# Fitting a minibinder to a DinB family protein

The surface this binder covered lay on a DinB family protein from Pseudomonadota. Its helices presented a cluster of histidines beside a hydrophobic patch, while its loops offered two neighbouring phenylalanines and backbone groups free to form hydrogen bonds.

Target sequence: MMKAHCLSMARYHAWAGERLLAALDGVSDADYRADHGLFFRSLHGTLNHLLLADLIWYGRFTGSPFAATSLADEVETDRVALAARVRAQSARWPSLIEAADDAQLASRLRYPNMAGVACDTPWAGTLLHVFNHGTHHRGQMSAVITRLGLPAPEMDYVYFLRLDVAA

Starting binder, 67 residues: MKIKKGLPGLTDEQSQRLYDFFKEKKIDAEDDVEEDFEQFLSENPDISEEDGRRNFLNMRKEWLMLN

Predicted structure:
Amino acid sequence: MMKAHCLSMARYHAWAGERLLAALDGVSDADYRADHGLFFRSLHGTLNHLLLADLIWYGRFTGSPFAATSLADEVETDRVALAARVRAQSARWPSLIEAADDAQLASRLRYPNMAGVACDTPWAGTLLHVFNHGTHHRGQMSAVITRLGLPAPEMDYVYFLRLDVAA
Amino acid sequence: MKIKKGLPGLTDEQSQRLYDFFKEKKIDAEDDVEEDFEQFLSENPDISEEDGRRNFLNMRKEWLMLN
């Protein structure tokens, strides 16, 4: 069932986010903000990009576009506020998917991209992209945490599936 | 000490110009990457070829993930 898989991935996205945030709590503020060679430079920059992308996509799905000035916007300067907002935004996806019927799940998402170009992608497939994008950047941050000599988050999807037996 | 928000090796202004290039040019996956990069570099003589190429290619990857 397509809906069940979309919900599983959305709940995973939020669950993996929580585990990443917990691992980040062990990182000093200096290391959290330092340039580690990532495109968005720091853990802080990469986490801000993860939030920005999530807000942009969610706005496309809900018809309430998020206004971005670049791909590297510092949406939140405060570390605690950023973590809270990442958590809050990730939690919004399951409700969106639960409200969707089979016709919507099989439909197309139509949106203007950041350049104003009309785009048209599979609605459900685009959800999977959003969650995959989150996984991509969480992986980058996990590698940095390991380089710092700290415990990397245990956030594999199969691990989530093993824990989510009562779902 | 303040940590700059710019992309690696670029100032905030140079980083914004890179994003604006992608937005104004409406960069797409089918475009000729080298041709677009050469145009970007010619329009931004204050950016070294090395910093320009690295950031252009990484921006393209991130742009296509969101666009």
């Amino acid at each position: 069932m397509m809906k069940a898989h979309c919900l599983s991935m959305a709940r995973y996205h939020a669950w993996a986010g929580e585990r990443l945030l917990a691992a980040l709590d062990g990182v000093s503020d200096a290391d959290y903000r330092a340039d580690h060679g990532l495109f968005f430079r720091s853990l802080h920059g990469t986490l801000n990009h993860l939030l920005l992308a999530d807000l942009i996509w969610y706005g496309r799905f809900t018809g309430s576009p998020f206004a971005a000035t670049s791909l590297a916007d510092e949406v939140e300067t405060d570390r605690v506020a950023l973590a809270a907002r990442v958590r809050a935004q990730s939690a919004r996806w399951p409700s969106l998917i639960e409200a969707a019927d089979d016709a919507q799940l099989a439909s197309r998402l139509r949106y203007p991209n950041m350049a104003g170009v009309a785009c048209d992608t599979p609605w459900a497939g685009t959800l999977l992209h959003v969650f995959n994008h989150g996984t991509h950047h969480r992986g980058q941050m996990s590698a940095v945490i390991t380089r710092l000599g700290l415990p990397a988050p245990e956030m594999d999807y199969v691990y989530f599936l093993r824990l989510d037996v009562a779902a | 000490m303040k940590i700059k928000k710019g992309l690696p090796g670029l100032t905030d202004e140079q980083s914004q110009r890179l994003y604006d290039f992608f937005k104004e040019k409406k960069i797409d996956a089918e475009d000729d990457v080298e041709e677009d990069f050469e145009q970007f570099l010619s329009e931004n003589p204050d950016i070294s070829e090395e910093d320009g190429r690295r950031n252009f290619l990484n921006m393209r990857k991130e742009w296509l993930m969101l666009n």

The binder met this surface mainly through its N-terminal loop, helix 1 and helix 3. All structures were predicted, and every verdict on binding was computed from them rather than measured. Each round applied edits to the current lead, the best binder up to that point.

## The N-terminal loop

Round 1, Ile3Lys+Leu7Phe, made the design more likely to bind, by the model. The binder's Leu7 had rested against target Phe39. Phe7 also reached target Phe40 and Ala72, with a backbone hydrogen bond to Arg41. Binder position 3, previously without a stable partner, paired its backbone with that of target Glu74. An aromatic ring plausibly covered the phenylalanine patch more fully, though either edit could have helped. Both were carried forward in the current lead.

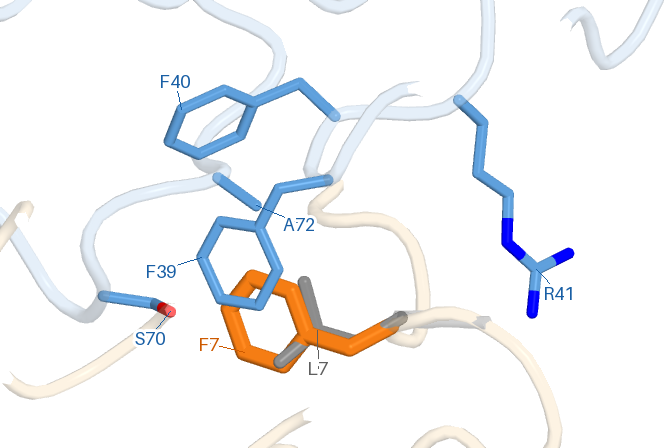
Leu7Phe is shown with the old side chain gray, the new one orange, and target Phe39, Phe40, Arg41 and Ala72 blue. Each close-up shows one of several predicted models, with close polar atoms joined by dashes; only those that persist from model to model count as bonds in the text.

Round 2, Lys2Arg+Pro8Glu, left the modelled interaction about as strong, so neither edit was kept. The binder's Arg2 gained several contacts, including a salt bridge to target Asp73. Its Glu8 gave up proline's packing against target Arg41 but bonded to the backbone of Phe39. Exposed polar contacts compete with water, which may explain why they added so little.

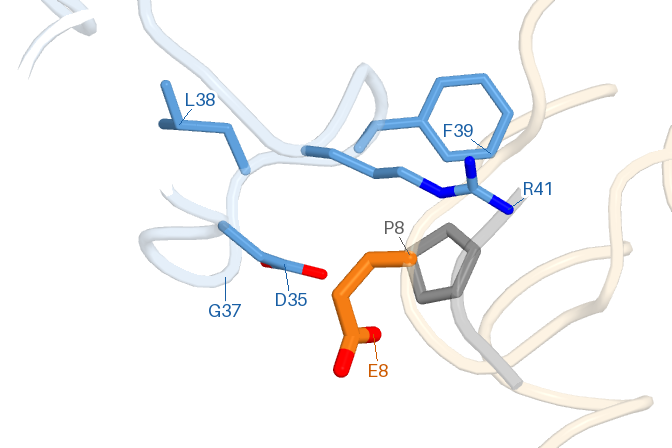
Pro8Glu appears beside target Gly37, Phe39 and Arg41.

## The helices and the histidine cluster

In round 3, Tyr19Phe+Met65Gln made no real difference to predicted binding and was set aside. Either ring at binder position 19 lay against target Thr69, Ser70, Leu71 and Met114, suggesting that the hydroxyl was dispensable. The binder's Gln65 traded packing against target His136 for a hydrogen bond to His133.

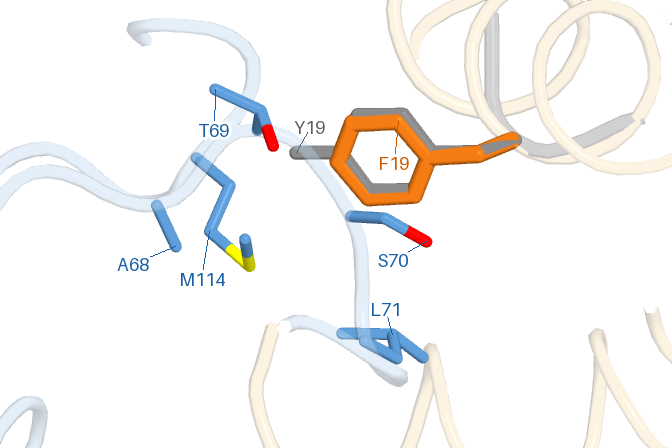
Tyr19Phe is drawn with target Thr69, Ser70, Leu71 and Met114.

With Lys3Phe+Leu66Trp in round 4, the modelled interaction got much weaker, and the current lead stood. The binder's Phe3 lost the backbone bond to target Glu74. Its Leu66 had touched target Ala53 and Trp57, whereas Trp66 left Trp57, spread over more of the site and hydrogen-bonded to target His49 and His133. The bulky indole may have crowded the histidines, but its effect could not be separated from the loop edit.

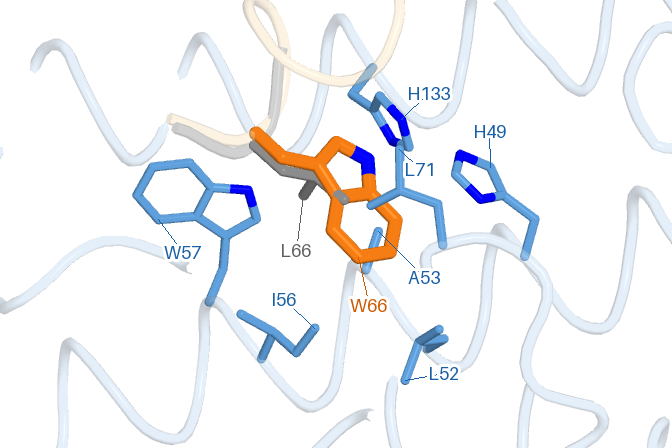
Leu66Trp sits among target His49, Ala53, Trp57 and His133.

Round 5, Glu62Thr+Asn67Tyr, gave a design far less likely to bind, by the model, and was discarded. The binder's Glu62 had lain along target Phe39 and Phe40 while hydrogen-bonding to His49 and His137. The shorter threonine touched only target Leu71. At the binder's tip, Tyr67 lost asparagine's contacts with target Met114 and met Tyr111 and Cys119. Losing the histidine bonds was a likely cost, although both edits may have contributed.

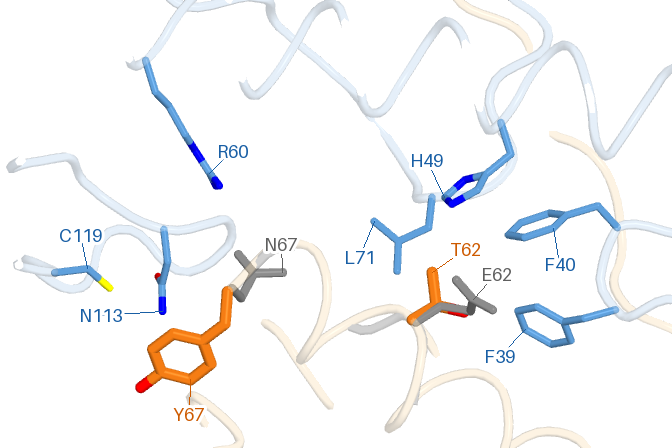
Glu62Thr and Asn67Tyr are shown with target Phe39, Phe40, His49, Asn113 and Cys119.

## Around the target's phenylalanine pair

Lys4Gln+Met59Phe, in round 6, weakened the modelled interaction and was dropped. The binder's Gln4 gained a hydrogen bond to the backbone of target Asp73, and its Phe59 kept methionine's partners, target Phe39 and Leu71. However, binder Gln16 lost its bond to target Thr69, and binder Tyr19 parted from target Leu71. Perhaps a rigid ring in place of flexible methionine displaced helix 1.

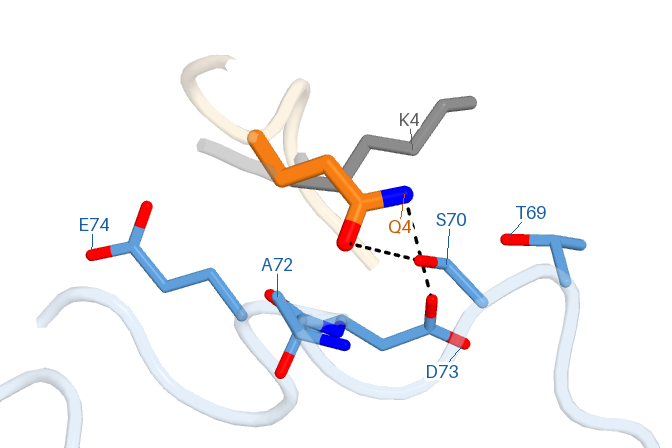
Lys4Gln lies near target Thr69, Ala72 and Asp73.

After Phe7Leu+Leu10Gln in round 7, the binder was less likely to bind, by the model, so the current lead stayed. Binder Leu7 held on to target Phe39 but no longer reached Phe40 or Ala72. Binder position 10 only grazed target Arg41 before and after, making the lost ring the more plausible cause.

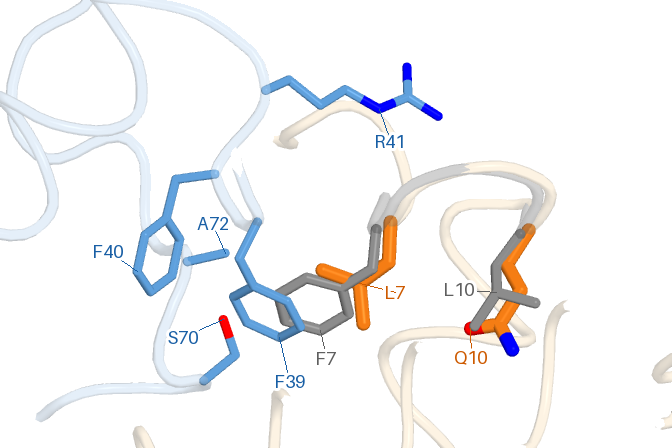
Phe7Leu and Leu10Gln appear with target Phe39, Phe40, Arg41 and Ala72.

Round 8 combined Lys3Phe+Phe7Leu, and the modelled interaction got weaker. The binder's Phe3 exchanged a backbone bond for packing against target His44, Gly45 and Glu74, while its Leu7 again fell short of target Phe40 and Ala72. The new packing apparently could not cover those losses, and neither edit was retained.

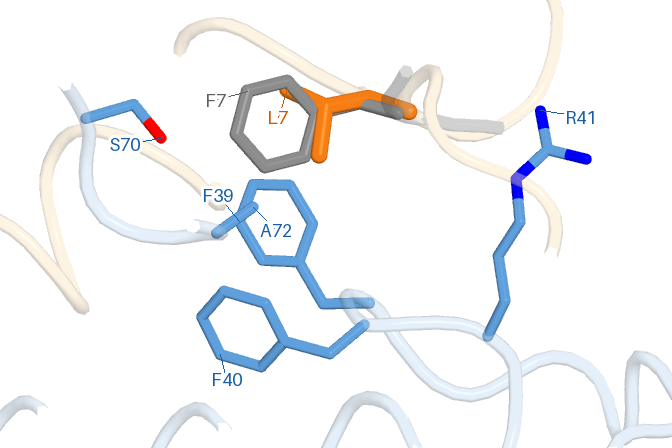
Phe7Leu is drawn beside target Phe39, Phe40 and Ala72.

## Helix 1, helix 3 and the rim

Round 9, Lys2Arg+Tyr19Phe, was about as likely to bind as the current lead, by the model, and did not replace it. Binder Arg2 again formed a salt bridge with target Asp73, where lysine had found no lasting partner. Binder Phe19 preserved tyrosine's packing. Both positions seemed tolerant of these conservative swaps.

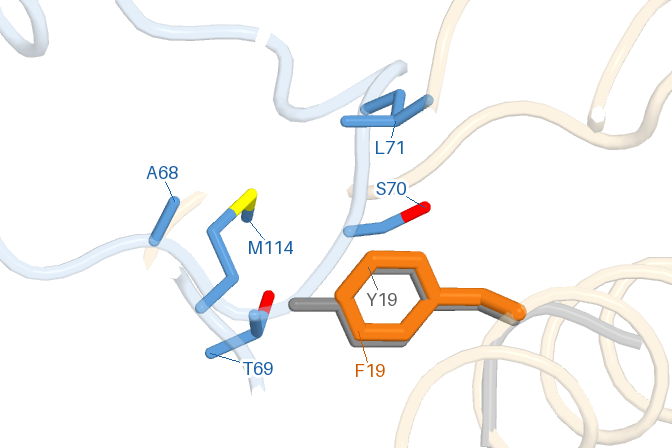
Tyr19Phe faces target Thr69, Ser70, Leu71 and Met114.

Under Lys23Arg+Lys61Arg in round 10, the modelled interaction held steady, and the edits were not adopted. The binder's Arg23 leaned on target Ala115 as lysine had, and its Arg61 merely brushed target His136. Keeping the charge and much the same contacts probably left little to change.

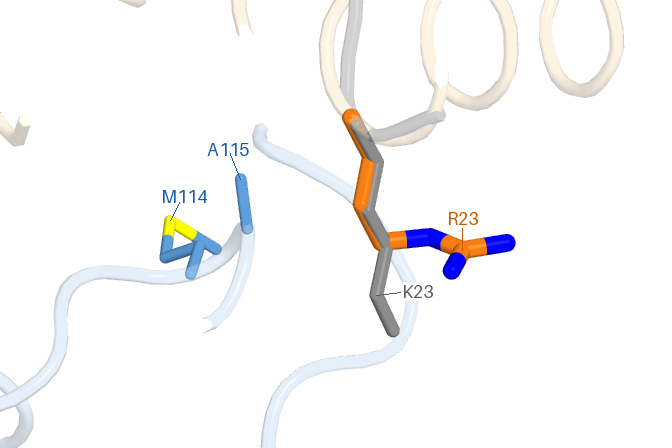
Lys23Arg is shown next to target Met114 and Ala115.

Round 11 introduced Pro8Arg+Leu66Phe, with predicted binding about level and the current lead unchanged. Binder Arg8 replaced proline's packing with bonds to the backbone of target Gly37 and Phe39. The binder's Phe66 kept target Ala53 and Trp57 and added neighbours including His49, Ile56 and Leu71. Unlike tryptophan, it stayed against Trp57 and formed no bonds to the histidines. The site appeared to accept this ring without rewarding the extra contact.

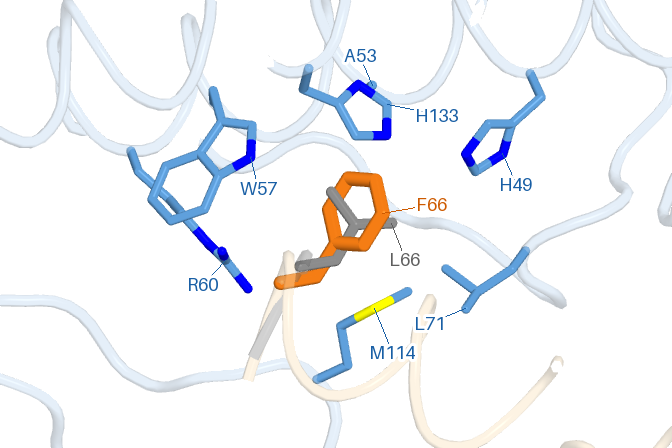
Leu66Phe sits among target His49, Ala53, Trp57 and Leu71.

Tyr19Val+Glu62Val, in round 12, made the modelled interaction far weaker and was rejected. The binder's Val19 scarcely reached the target loop that tyrosine had covered. Its Val62 still touched target Phe39 and Phe40 but could not hydrogen-bond to His49 or His137. Both helices lost contacts, so either edit could have driven the decline.

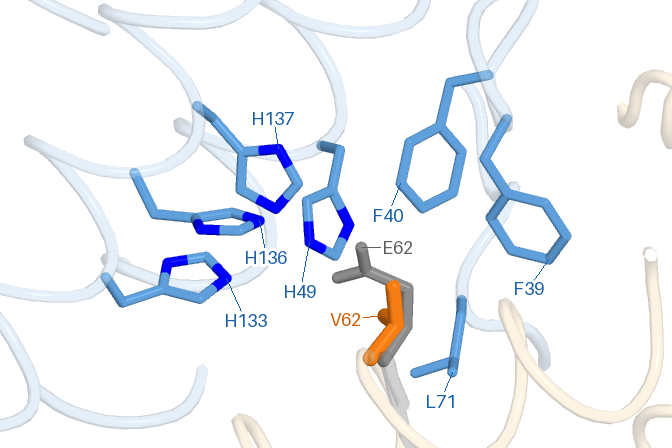
Glu62Val appears with target Phe39, Phe40, His49 and His137.

In round 13, Lys3Leu+Met59Leu left the design much less likely to bind, by the model, and went no further. Binder Leu3 lost the bond to target Glu74, and binder Leu59 kept target Phe39 but lost Leu71. The binder's Phe7 also slipped off target Phe40 and Ala72. Branched leucine may have lacked methionine's reach, or the loop edit may have loosened its neighbours.

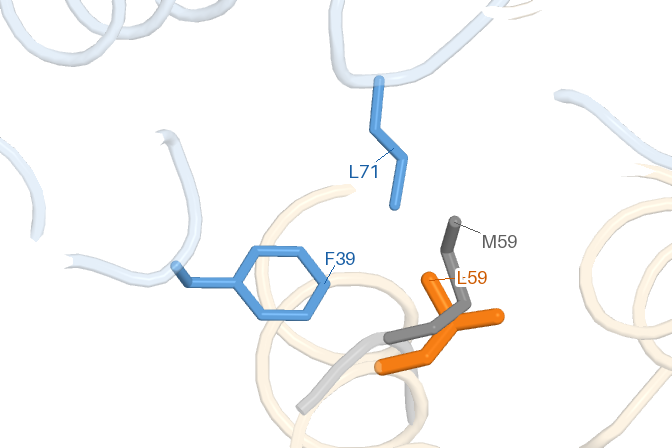
Met59Leu is drawn with target Phe39 and Leu71.

Round 14 brought Lys3Asn+Glu62Leu and a much weaker modelled interaction, so the current lead remained. Binder Asn3 only skimmed target Glu74. Binder Leu62 preserved the packing against target Phe39 and Phe40 without the histidine bonds. Threonine, valine and leucine at this position had now all accompanied large losses. Each came with another edit, but together they suggested that packing could not replace the carboxylate.

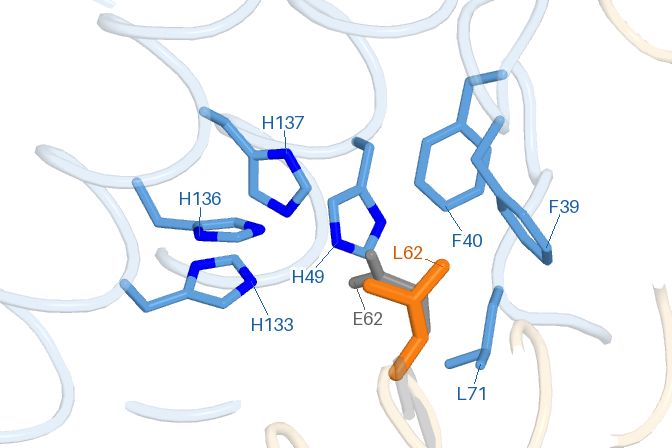
Glu62Leu lies beside target Phe39, Phe40, His49 and His137.

## Where loop backbones meet

Round 15, Lys5Leu+Tyr19Phe, left the modelled interaction essentially unchanged and was not taken up. The binder's Lys5 had hardly touched the target. Leu5 made backbone hydrogen bonds to target Arg41 and Ala72 and rested against Glu74. Binder Gly6 lost its own bond to target Arg41, possibly offsetting the gain, while binder Phe19 packed as tyrosine had.

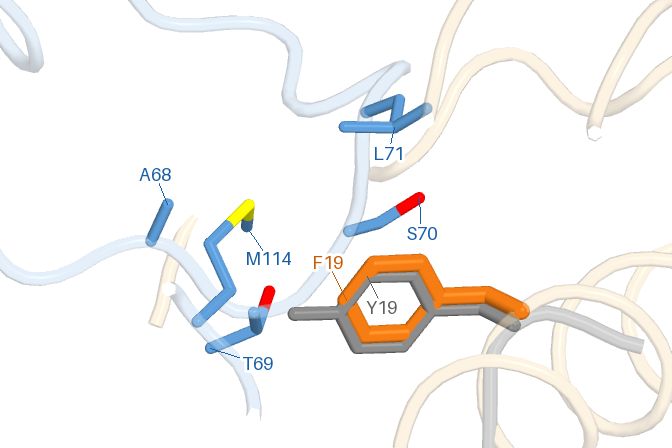
Tyr19Phe is shown against target Thr69, Ser70, Leu71 and Met114.

With Lys4Ser+Lys5Leu in round 16, the modelled interaction got stronger, and both edits entered the current lead. Binder Leu5 repeated its contacts from round 15, and Ser4, like the lysine before it, touched the target only lightly. Binder Gly6 again lost its bond to target Arg41, and binder Glu62 lost its bond to target His49 while keeping His137. A small serine may have helped the loop settle, but the contacts did not clearly explain the gain.

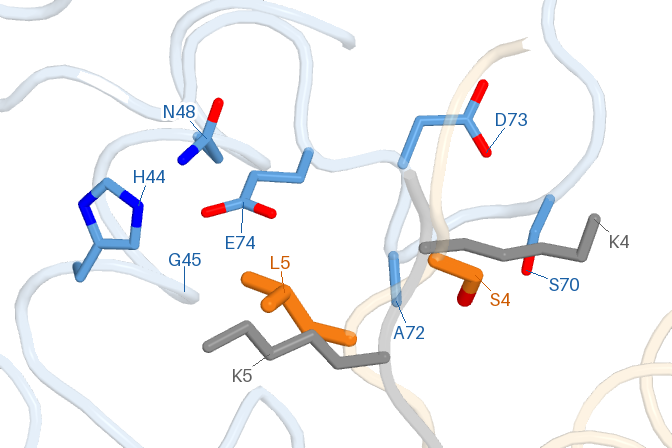
Lys4Ser and Lys5Leu are drawn beside target His44, Ser70, Ala72, Asp73 and Glu74.

## What this target wants

The best design carried Ile3Lys+Lys4Ser+Lys5Leu+Leu7Phe and was, by the model, far more likely to bind than the start, with a confidently predicted interface.

Final binder: MKKSLGFPGLTDEQSQRLYDFFKEKKIDAEDDVEEDFEQFLSENPDISEEDGRRNFLNMRKEWLMLN

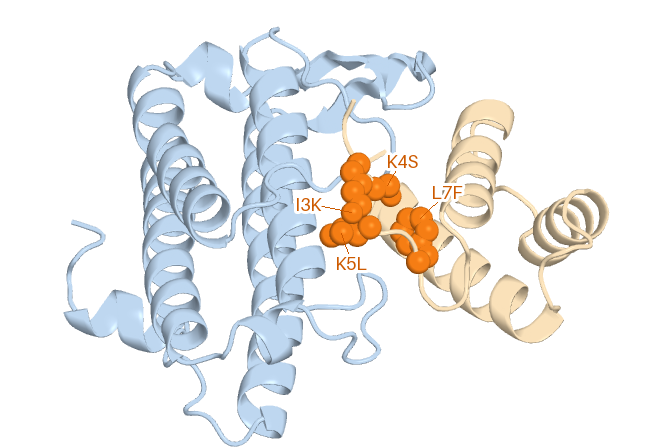
The whole final complex shows the target in pale blue, the binder in pale orange and the side chains that differ from the start as orange spheres.

In the binder's N-terminal loop, the predictions favored an aromatic Phe7 over target Phe39 and Phe40, and a small Ser4 together with a hydrophobic Leu5. They also favored Lys3, whose backbone bond to target Glu74 vanished with every replacement tried.

In the binder's helices, they favored a carboxylate at position 62 reaching the target's histidines, a flexible methionine at 59 spanning target Phe39 and Leu71, an aromatic ring at 19, and leucine or phenylalanine at 66.

Because edits came in pairs, individual blame remained an inference. Still, the predictions argued against threonine or aliphatic residues at binder position 62, leucine at 7, valine at 19, leucine or phenylalanine at 59, and tryptophan at 66. Extra polar contacts at the rim brought no predicted benefit.